The target is phospholipase A2 from Sarcopterygii: MKLLTCLATIYVLAVAMVHGNMFQYGSMIYVTTRRNILTDYNSYGCYCGTSGRGQPIDATDRCCQKHDCCYERLIAQGCKPKTETYKFHLKQGGISCIASTRKRCEKLICCDLAAALCFRRASKSYKKSNHYYSSSKCTGTKPQC

The starting design is a 63-residue minibinder: MEEYKKQLESMKETNEKLKEAGVPKETRQTLGFGKEEMMQLIKEAEGITDDSEAEKKMNELFD

The two are predicted to dock like this:
């Protein structure tokens, strides 16, 4: 139990540093879907969370595959998701992903917003049974970005 | 260390916007981080080593 607790703490720190905007992303997901990033999407399918291989298993999983691609494009431009922070504005009319040219890496908000809206569009086909999906079942050719 | 402070400040700003939008405290506490994750973020960002102090700060953060 102590070893498992230590591993969980280390994992939590690593997850928190993977996306410097995790709370903002989770907030967008909640506002757009009324679902929770941790209890509904983390470890969903083959792309939501820790795995990134094979064919996405449904529309929700495709949202995560596209989100991964969006991050990859910004990383290729020199952005560092672990340390970049963005602000989002929750106003009447929704959330906006406008970013200035001086703050190129704030465009991570656009990746996160696109994913949240994608999850909303895919909501009718979301399946609880695909949460905690076994990575061994993730087969087939990984889609190109 | 500096990255944790930026992350905490960004989270505080987002929390205030959700609060103004009427999102309940207990919902806001679950977005993006679990309890252990939040306590560790606060401890790193605030330089706190005492778990009791960090838990108090965590609970107050969403008030």
């Amino acid at each position: 139990m102590k070893l498992l607790t230590c591993l969980a703490t280390i994992y939590v720190l690593a997850v928190a540093m993977v996306h410097g905007n995790m709370f903002q992303y989770g907030s967008m997901i909640y506002v757009t879907t009324r679902r929770n990033i941790l209890t509904d999407y983390n470890s969903y399918g083959c792309y939501c969370g820790t795995s990134g291989r094979g064919q996405p298993i449904d529309a929700t999983d495709r949202c995560c595959q596209k989100h991964d691609c969006c991050y990859e494009r910004l990383i290729a431009q020199g952005c560092k998701p672990k340390t970049e922070t963005y602000k989002f504005h929750l106003k009447q009319g929704g959330i906006s992903c406008i970013a200035s040219t001086r703050k190129r890496c704030e465009k991570l908000i656009c990746c996160d917003l696109a994913a949240a809206l994608c999850f909303r569009r895919a909501s009718k086909s979301y399946k609880k049974s695909n949460h905690y999906y076994s990575s061994s079942k993730c087969t087939g050719t990984k889609p190109q970005c | 260390m500096e990255e944790y402070k930026k992350q905490l400040e960004s989270m505080k700003e987002t929390n205030e916007k959700l609060k103004e939008a009427g999102v309940p405290k207990e919902t806001r506490q679950t977005l993006g981080f679990g309890k252990e994750e939040m306590m560790q973020l606060i401890k790193e960002a605030e330089g706190i080593t005492d778990d009791s102090e960090a838990e108090k700060k965590m609970n107050e953060l969403f008030d």

All structures and binding effects here are computed rather than measured, so they may be mistaken.

What happens when the binder takes M11L in helix 1, G32E in a loop and E36N in helix 3? The modelled interaction gets much weaker, and the starting design stays. M11 originally rests against target F23, while G32 and E36 only graze the target. The variant cannot be placed reliably, perhaps because glutamate brings bulk and charge to a greasy spot.

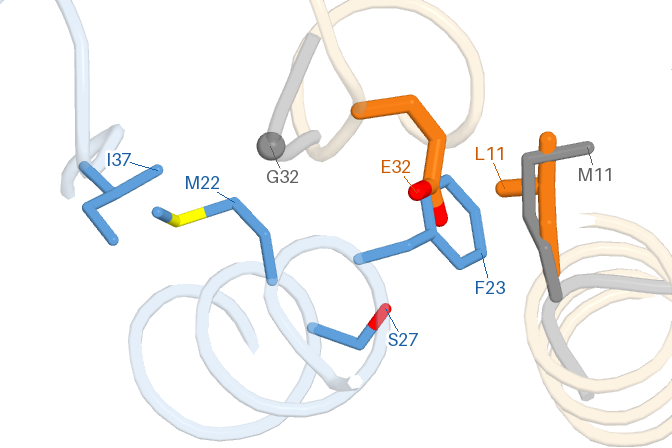
G32E and M11L overlaid on the earlier pose near target M22, F23 and I37, with old side chains gray, new ones orange and target residues blue. These views use one predicted model apiece and draw its polar contacts as dashes; some don't hold up in repeat predictions, and the text doesn't count them.

How about Q7L in helix 1, T30S in helix 2 and L31V just after it? Predicted binding weakens, so all are dropped. Q7 meets target G20, T30 hydrogen-bonds to target N36, and L31 covers target F23, S27 and Y30. The shorter valine may not span that patch, though the new arrangement is uncertain.

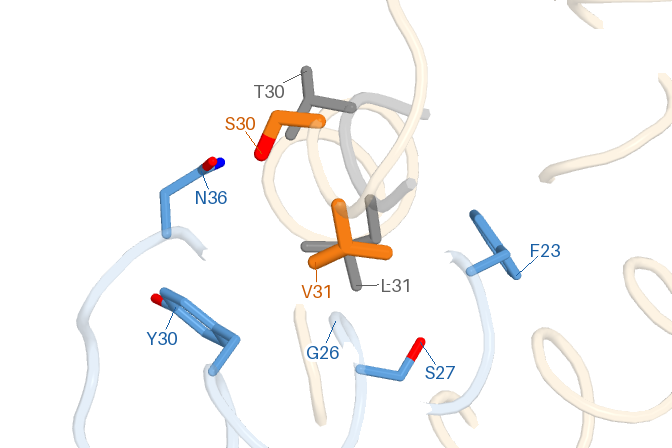
L31V and T30S beside target F23, S27, Y30 and N36.

What does A21Y do in helix 1? It strengthens the modelled interaction, giving a new best design so far. Alanine hardly reaches target L90, whereas tyrosine lies against both L90 and V31. Its broad ring probably covers hydrophobic surface that a methyl group leaves exposed.

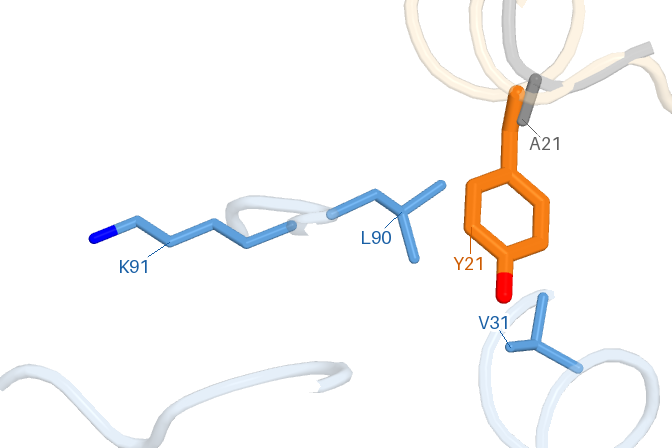
A21Y near target V31, L90 and K91.

With Y21 in place, what comes of S10T in helix 1 plus T27E and R28L in helix 2? A far weaker modelled interaction, and none is kept. S10 hydrogen-bonds to target Q24, T27 leans on target Y30, and R28 brushes target F23. With no dependable structure for the variant, the cause stays open.

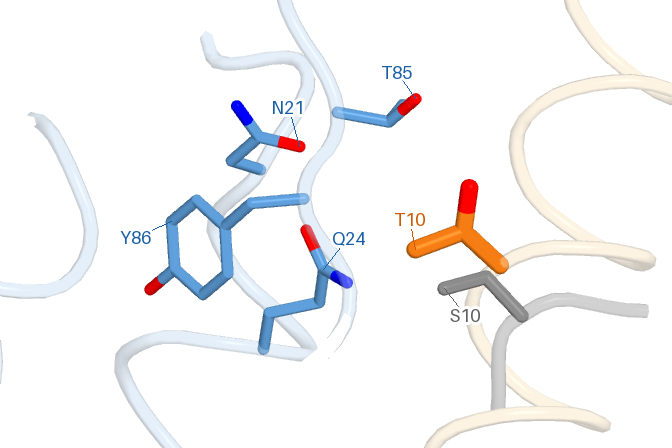
S10T among target Q24, T85 and Y86.

And Q7E alone, in helix 1? Predicted binding falls sharply, so glutamine stays. It sits against target G20, while the glutamate version finds no clear placement. The two side chains are nearly the same shape, which suggests that negative charge, or losing the amide's hydrogen-bond donor, is costly here.

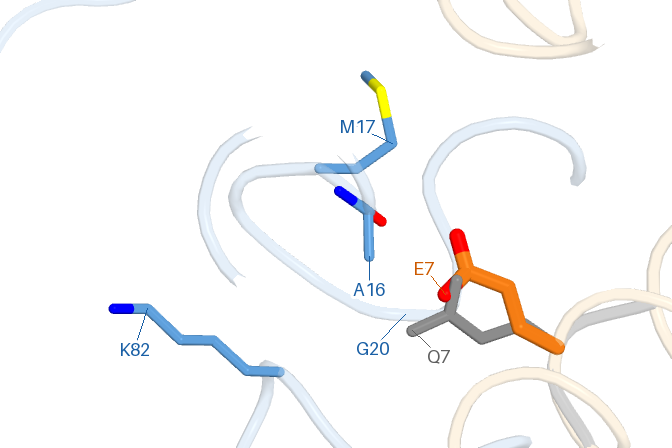
Q7E superimposed on the earlier pose near target M17, G20 and K82.

How does helix 4 respond to F62I? The modelled interaction becomes much weaker, and the substitution is discarded. Binder F62 contacts target F23, one aromatic ring against another. A shorter, branched isoleucine may be unable to reach as far, and the complex is no longer well defined.

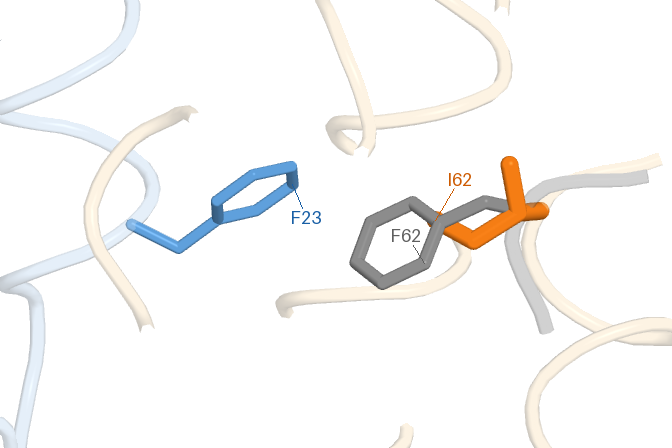
F62I next to target F23.

What if helix 1 takes L18N? Much of the predicted binding strength goes, so leucine remains. L18 nestles against target F23 and S27, and the variant has no convincing fit. Asparagine's polar amide is probably a poor match for that aromatic surface.

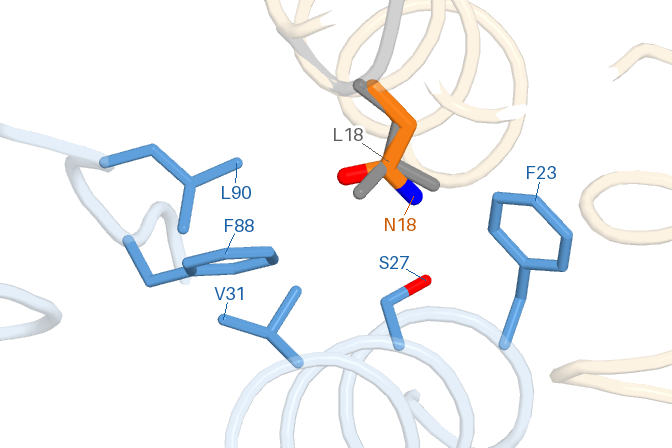
L18N laid onto the earlier pose by target F23, S27 and L90.

Where do Q7R, the loop substitution V23N and F62M lead? To a much weaker modelled interaction, and they are set aside. The original residues touch target G20, F23 and Y30, the last through V23. The replacements have no trustworthy contacts, so the loss cannot be pinned on any one.

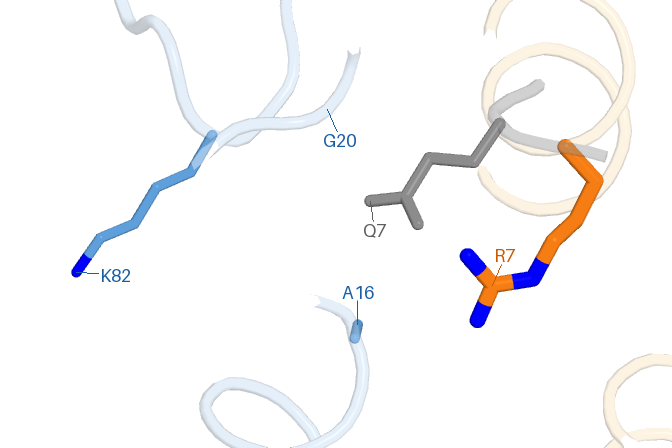
Q7R overlaid on the earlier pose near target A16, G20 and K82.

What about M11S and Y21S, both in helix 1? The computed interaction weakens greatly, and neither is adopted. M11 covers target F23, and Y21 covers target V31 and L90. Small, polar serines would be expected to give up much of that packing, consistent with the variant's uncertain placement.

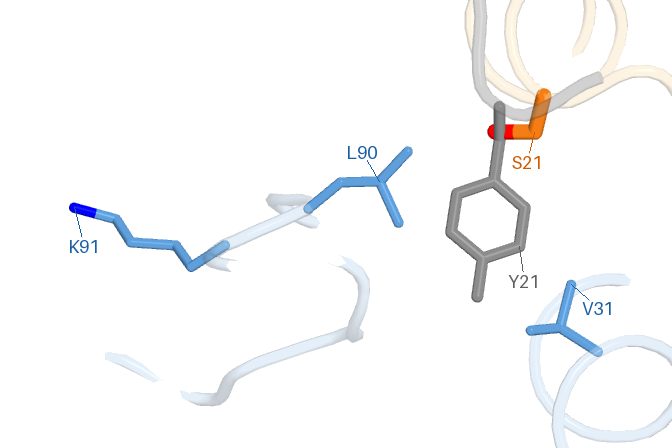
Y21S beside target V31, L90 and K91.

How does the loop after helix 2 fare with G32I and F33L? Predicted binding is far weaker, and the loop stays as it was. G32 lies loosely by target M22 and F23, while F33 presses against them. No reliable complex emerges; the loop may need glycine's flexibility, phenylalanine's ring or both.

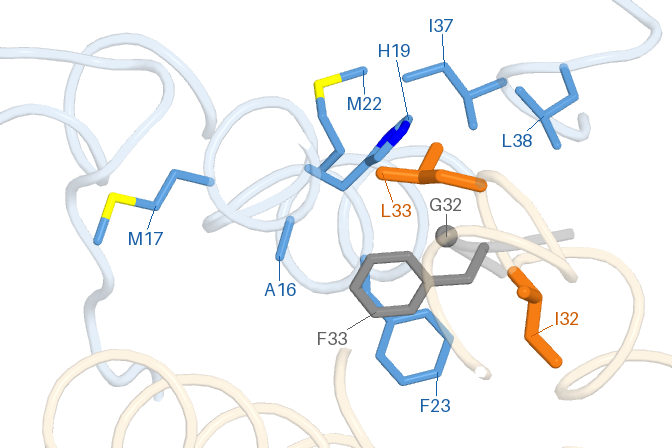
F33L and G32I near target M22, F23, I37 and L38.

Suppose F33L comes instead with E13Q in helix 1 and R28Y in helix 2? Again the modelled interaction is much weaker, with no settled binding position, and nothing carries forward. E13 and R28 only skim target K87 and F23, respectively. Suspicion falls on F33L, shared with the previous round, but it is not tested alone.

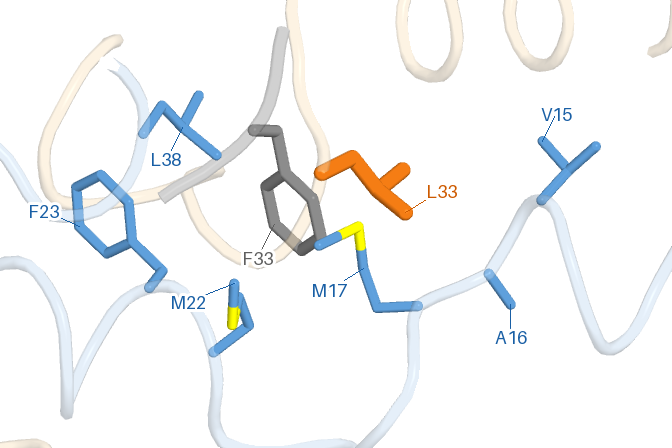
F33L superimposed on the earlier pose by target M22, F23 and L38.

What is the effect of N15R in helix 1? A large drop in predicted binding, so asparagine is retained. N15 makes only glancing contact with target F23, and the variant's position is unresolved. The contacts do not explain a loss this big.

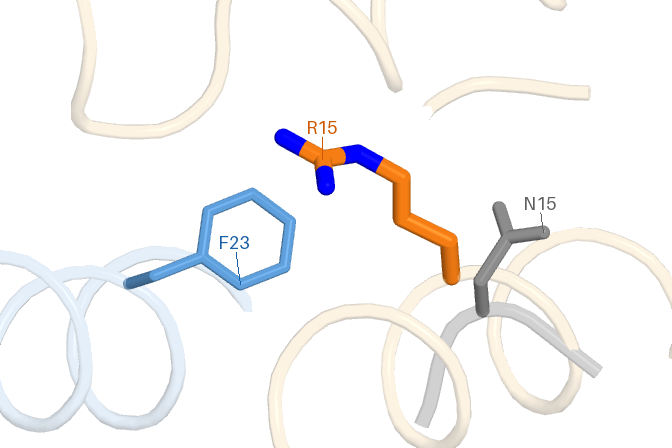
N15R alongside target F23.

How do K17H in helix 1, L31F in the loop and E44P in helix 3 play out? The modelled interaction gets weaker, and the set is dropped. Where K17 rested on target F88, histidine hydrogen-bonds to its backbone. F31 keeps leucine's partners and adds target G26. Position 44 has no steady contact either way, but proline could disrupt its helix and outweigh those additions.

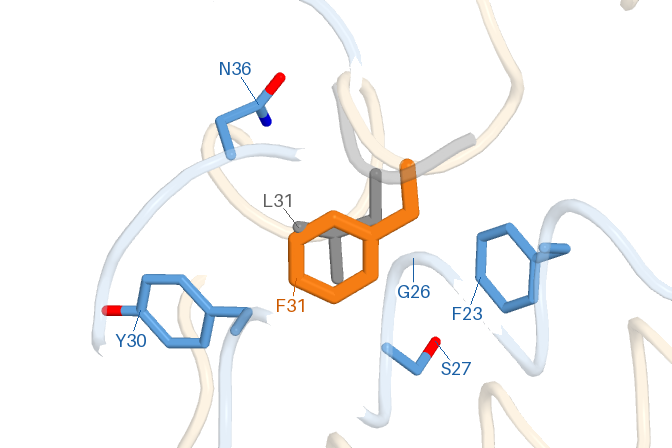
L31F among target F23, G26, S27 and Y30.

What follows from pairing M11I in helix 1 with G32L in the loop? Weaker predicted binding, leaving the best design so far unchanged. M11 sits on target F23 with G32 nearby, and the new contacts cannot be assigned. As with glutamate and isoleucine, a bulky residue at 32 may crowd the loop.

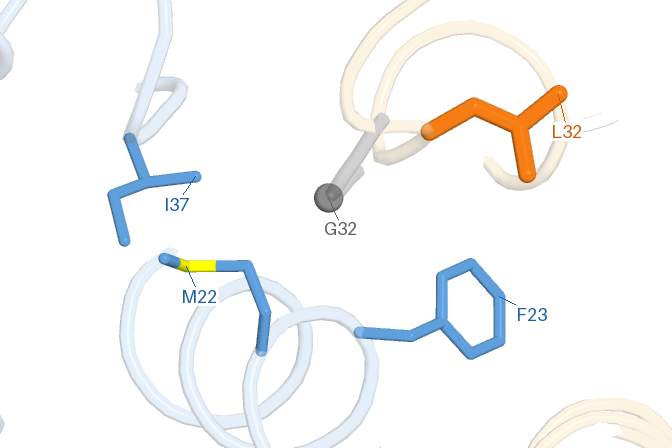
G32L close to target M22, F23 and I37.

And M11R, L31I and F62L together? The modelled interaction weakens markedly, and all are rejected. The original side chains converge on target F23 from helix 1, the loop and helix 4. Reshaping that hydrophobic cradle while adding a charge plausibly explains why no clear fit is found.

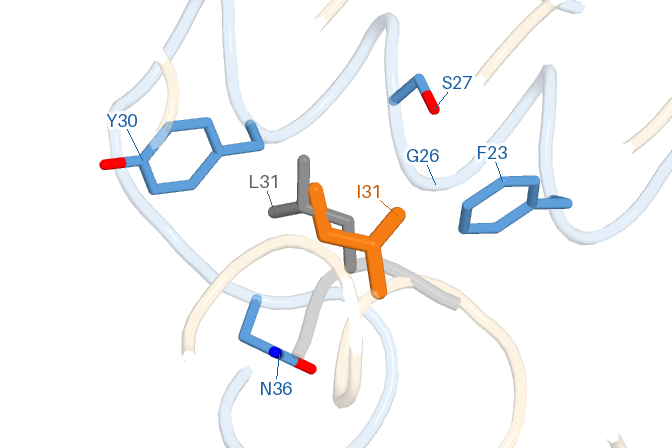
L31I facing target F23, S27 and Y30.

What does L18F bring to helix 1? Far weaker computed binding, so L18 is kept. Leucine fits against target F23 and S27, whereas the larger ring leaves the complex ill defined. Taken with L18N, this suggests that size and shape matter here as well as hydrophobicity.

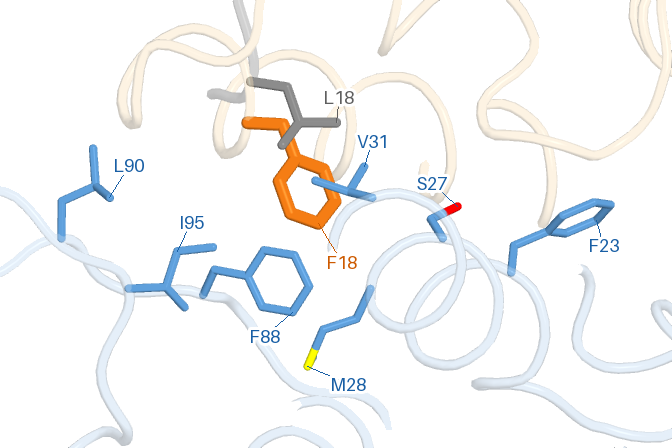
L18F amid target F23, S27, V31, F88 and L90.

How do T14I and N15Y in helix 1 combine with G32A in the loop? They weaken the modelled interaction and are not kept. I14 retains threonine's contacts with target F23, Q24 and F88. Y15 and A32 settle more closely on target F23, and the backbone of A32 hydrogen-bonds to target H19. Although other packing appears too, the hydrogen bonds from S10 to target Q24 and from T30 to target N36 vanish, which may cost more than is gained.

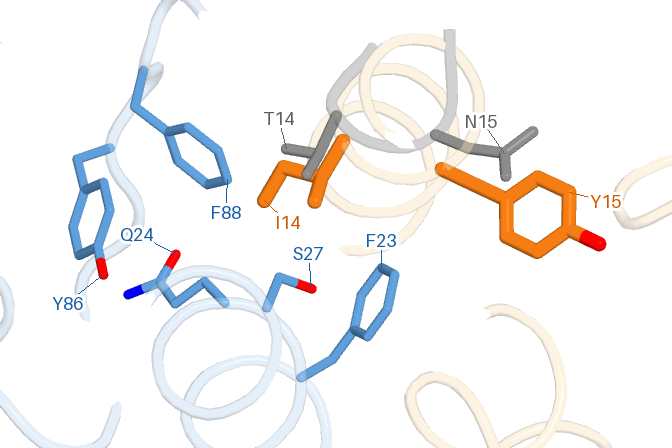
T14I and N15Y near target F23, Q24 and F88.

What happens with K17E in helix 1 and T27V in helix 2? The modelled interaction gets stronger, and both join the best design so far. K17 leaned on target F88; E17 instead lies along target H89 and L90, hydrogen-bonding to the histidine and to the leucine's backbone. V27 meets target Y30 as threonine did. Glutamate's ability to accept hydrogen bonds may help, as may valine's greasier surface, but the round does not separate them.

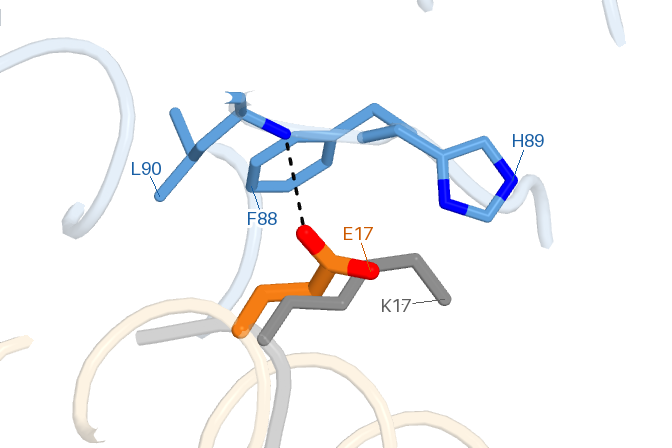
K17E beside target F88, H89 and L90.

What about S10A and M11I in helix 1, with G34M in the loop? Predicted binding strengthens, and all are kept. A10 still touches target T85 but cannot hydrogen-bond to target Q24, a role T14 takes up. I11 holds target F23 and adds G20, while position 34 still only brushes target L38. Elsewhere, Q7 gains a hydrogen bond to the backbone of target G20, E37 reaches target M17, and F33 leaves target M22. A subtle resettling may explain the gain, with no single substitution able to claim it.

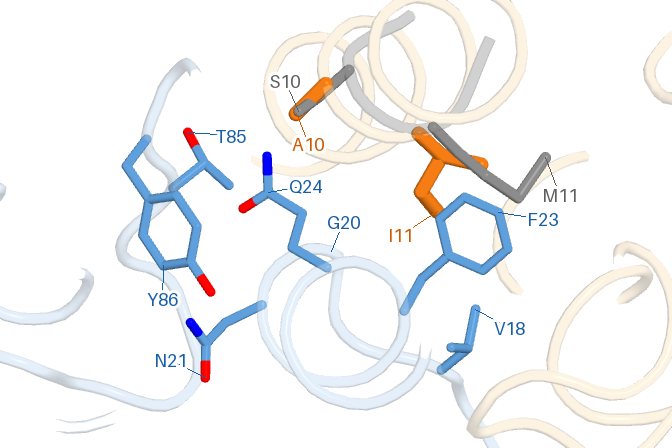
S10A and M11I near target G20, F23, Q24 and T85.

The best design overall carries S10A, M11I, K17E, A21Y, T27V and G34M, and has a confidently modelled interface with much stronger predicted binding than the start: MEEYKKQLEAIKETNEELKEYGVPKEVRQTLGFMKEEMMQLIKEAEGITDDSEAEKKMNELFD

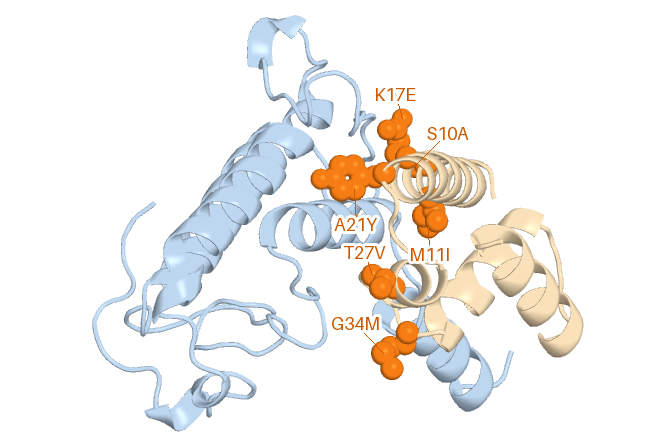
The final complex, with the target pale blue, the binder pale orange and the substituted side chains as orange spheres.

For this target, the predictions favor a close hydrophobic fit around its F23, built from binder I11, L18, L31, F33 and F62. An aromatic ring at binder position 21 extends the interface to target V31 and L90, valines at 23 and 27 meet target Y30, and helix 3 lies along target A16 to V18.

Polar side chains are favored where they have partners: Q7 with the backbone of target G20, E13 in a salt bridge with target K87, T14 with target Q24, E17 with target H89 and L90, and T30 with target N36.

The predictions argue most directly against glutamate at binder position 7, arginine at 15, asparagine or phenylalanine at 18, and isoleucine at 62. More tentatively, since the evidence comes from combined substitutions, they favor leaving the binder's L31, G32 and F33 intact and keeping proline out of helix 3.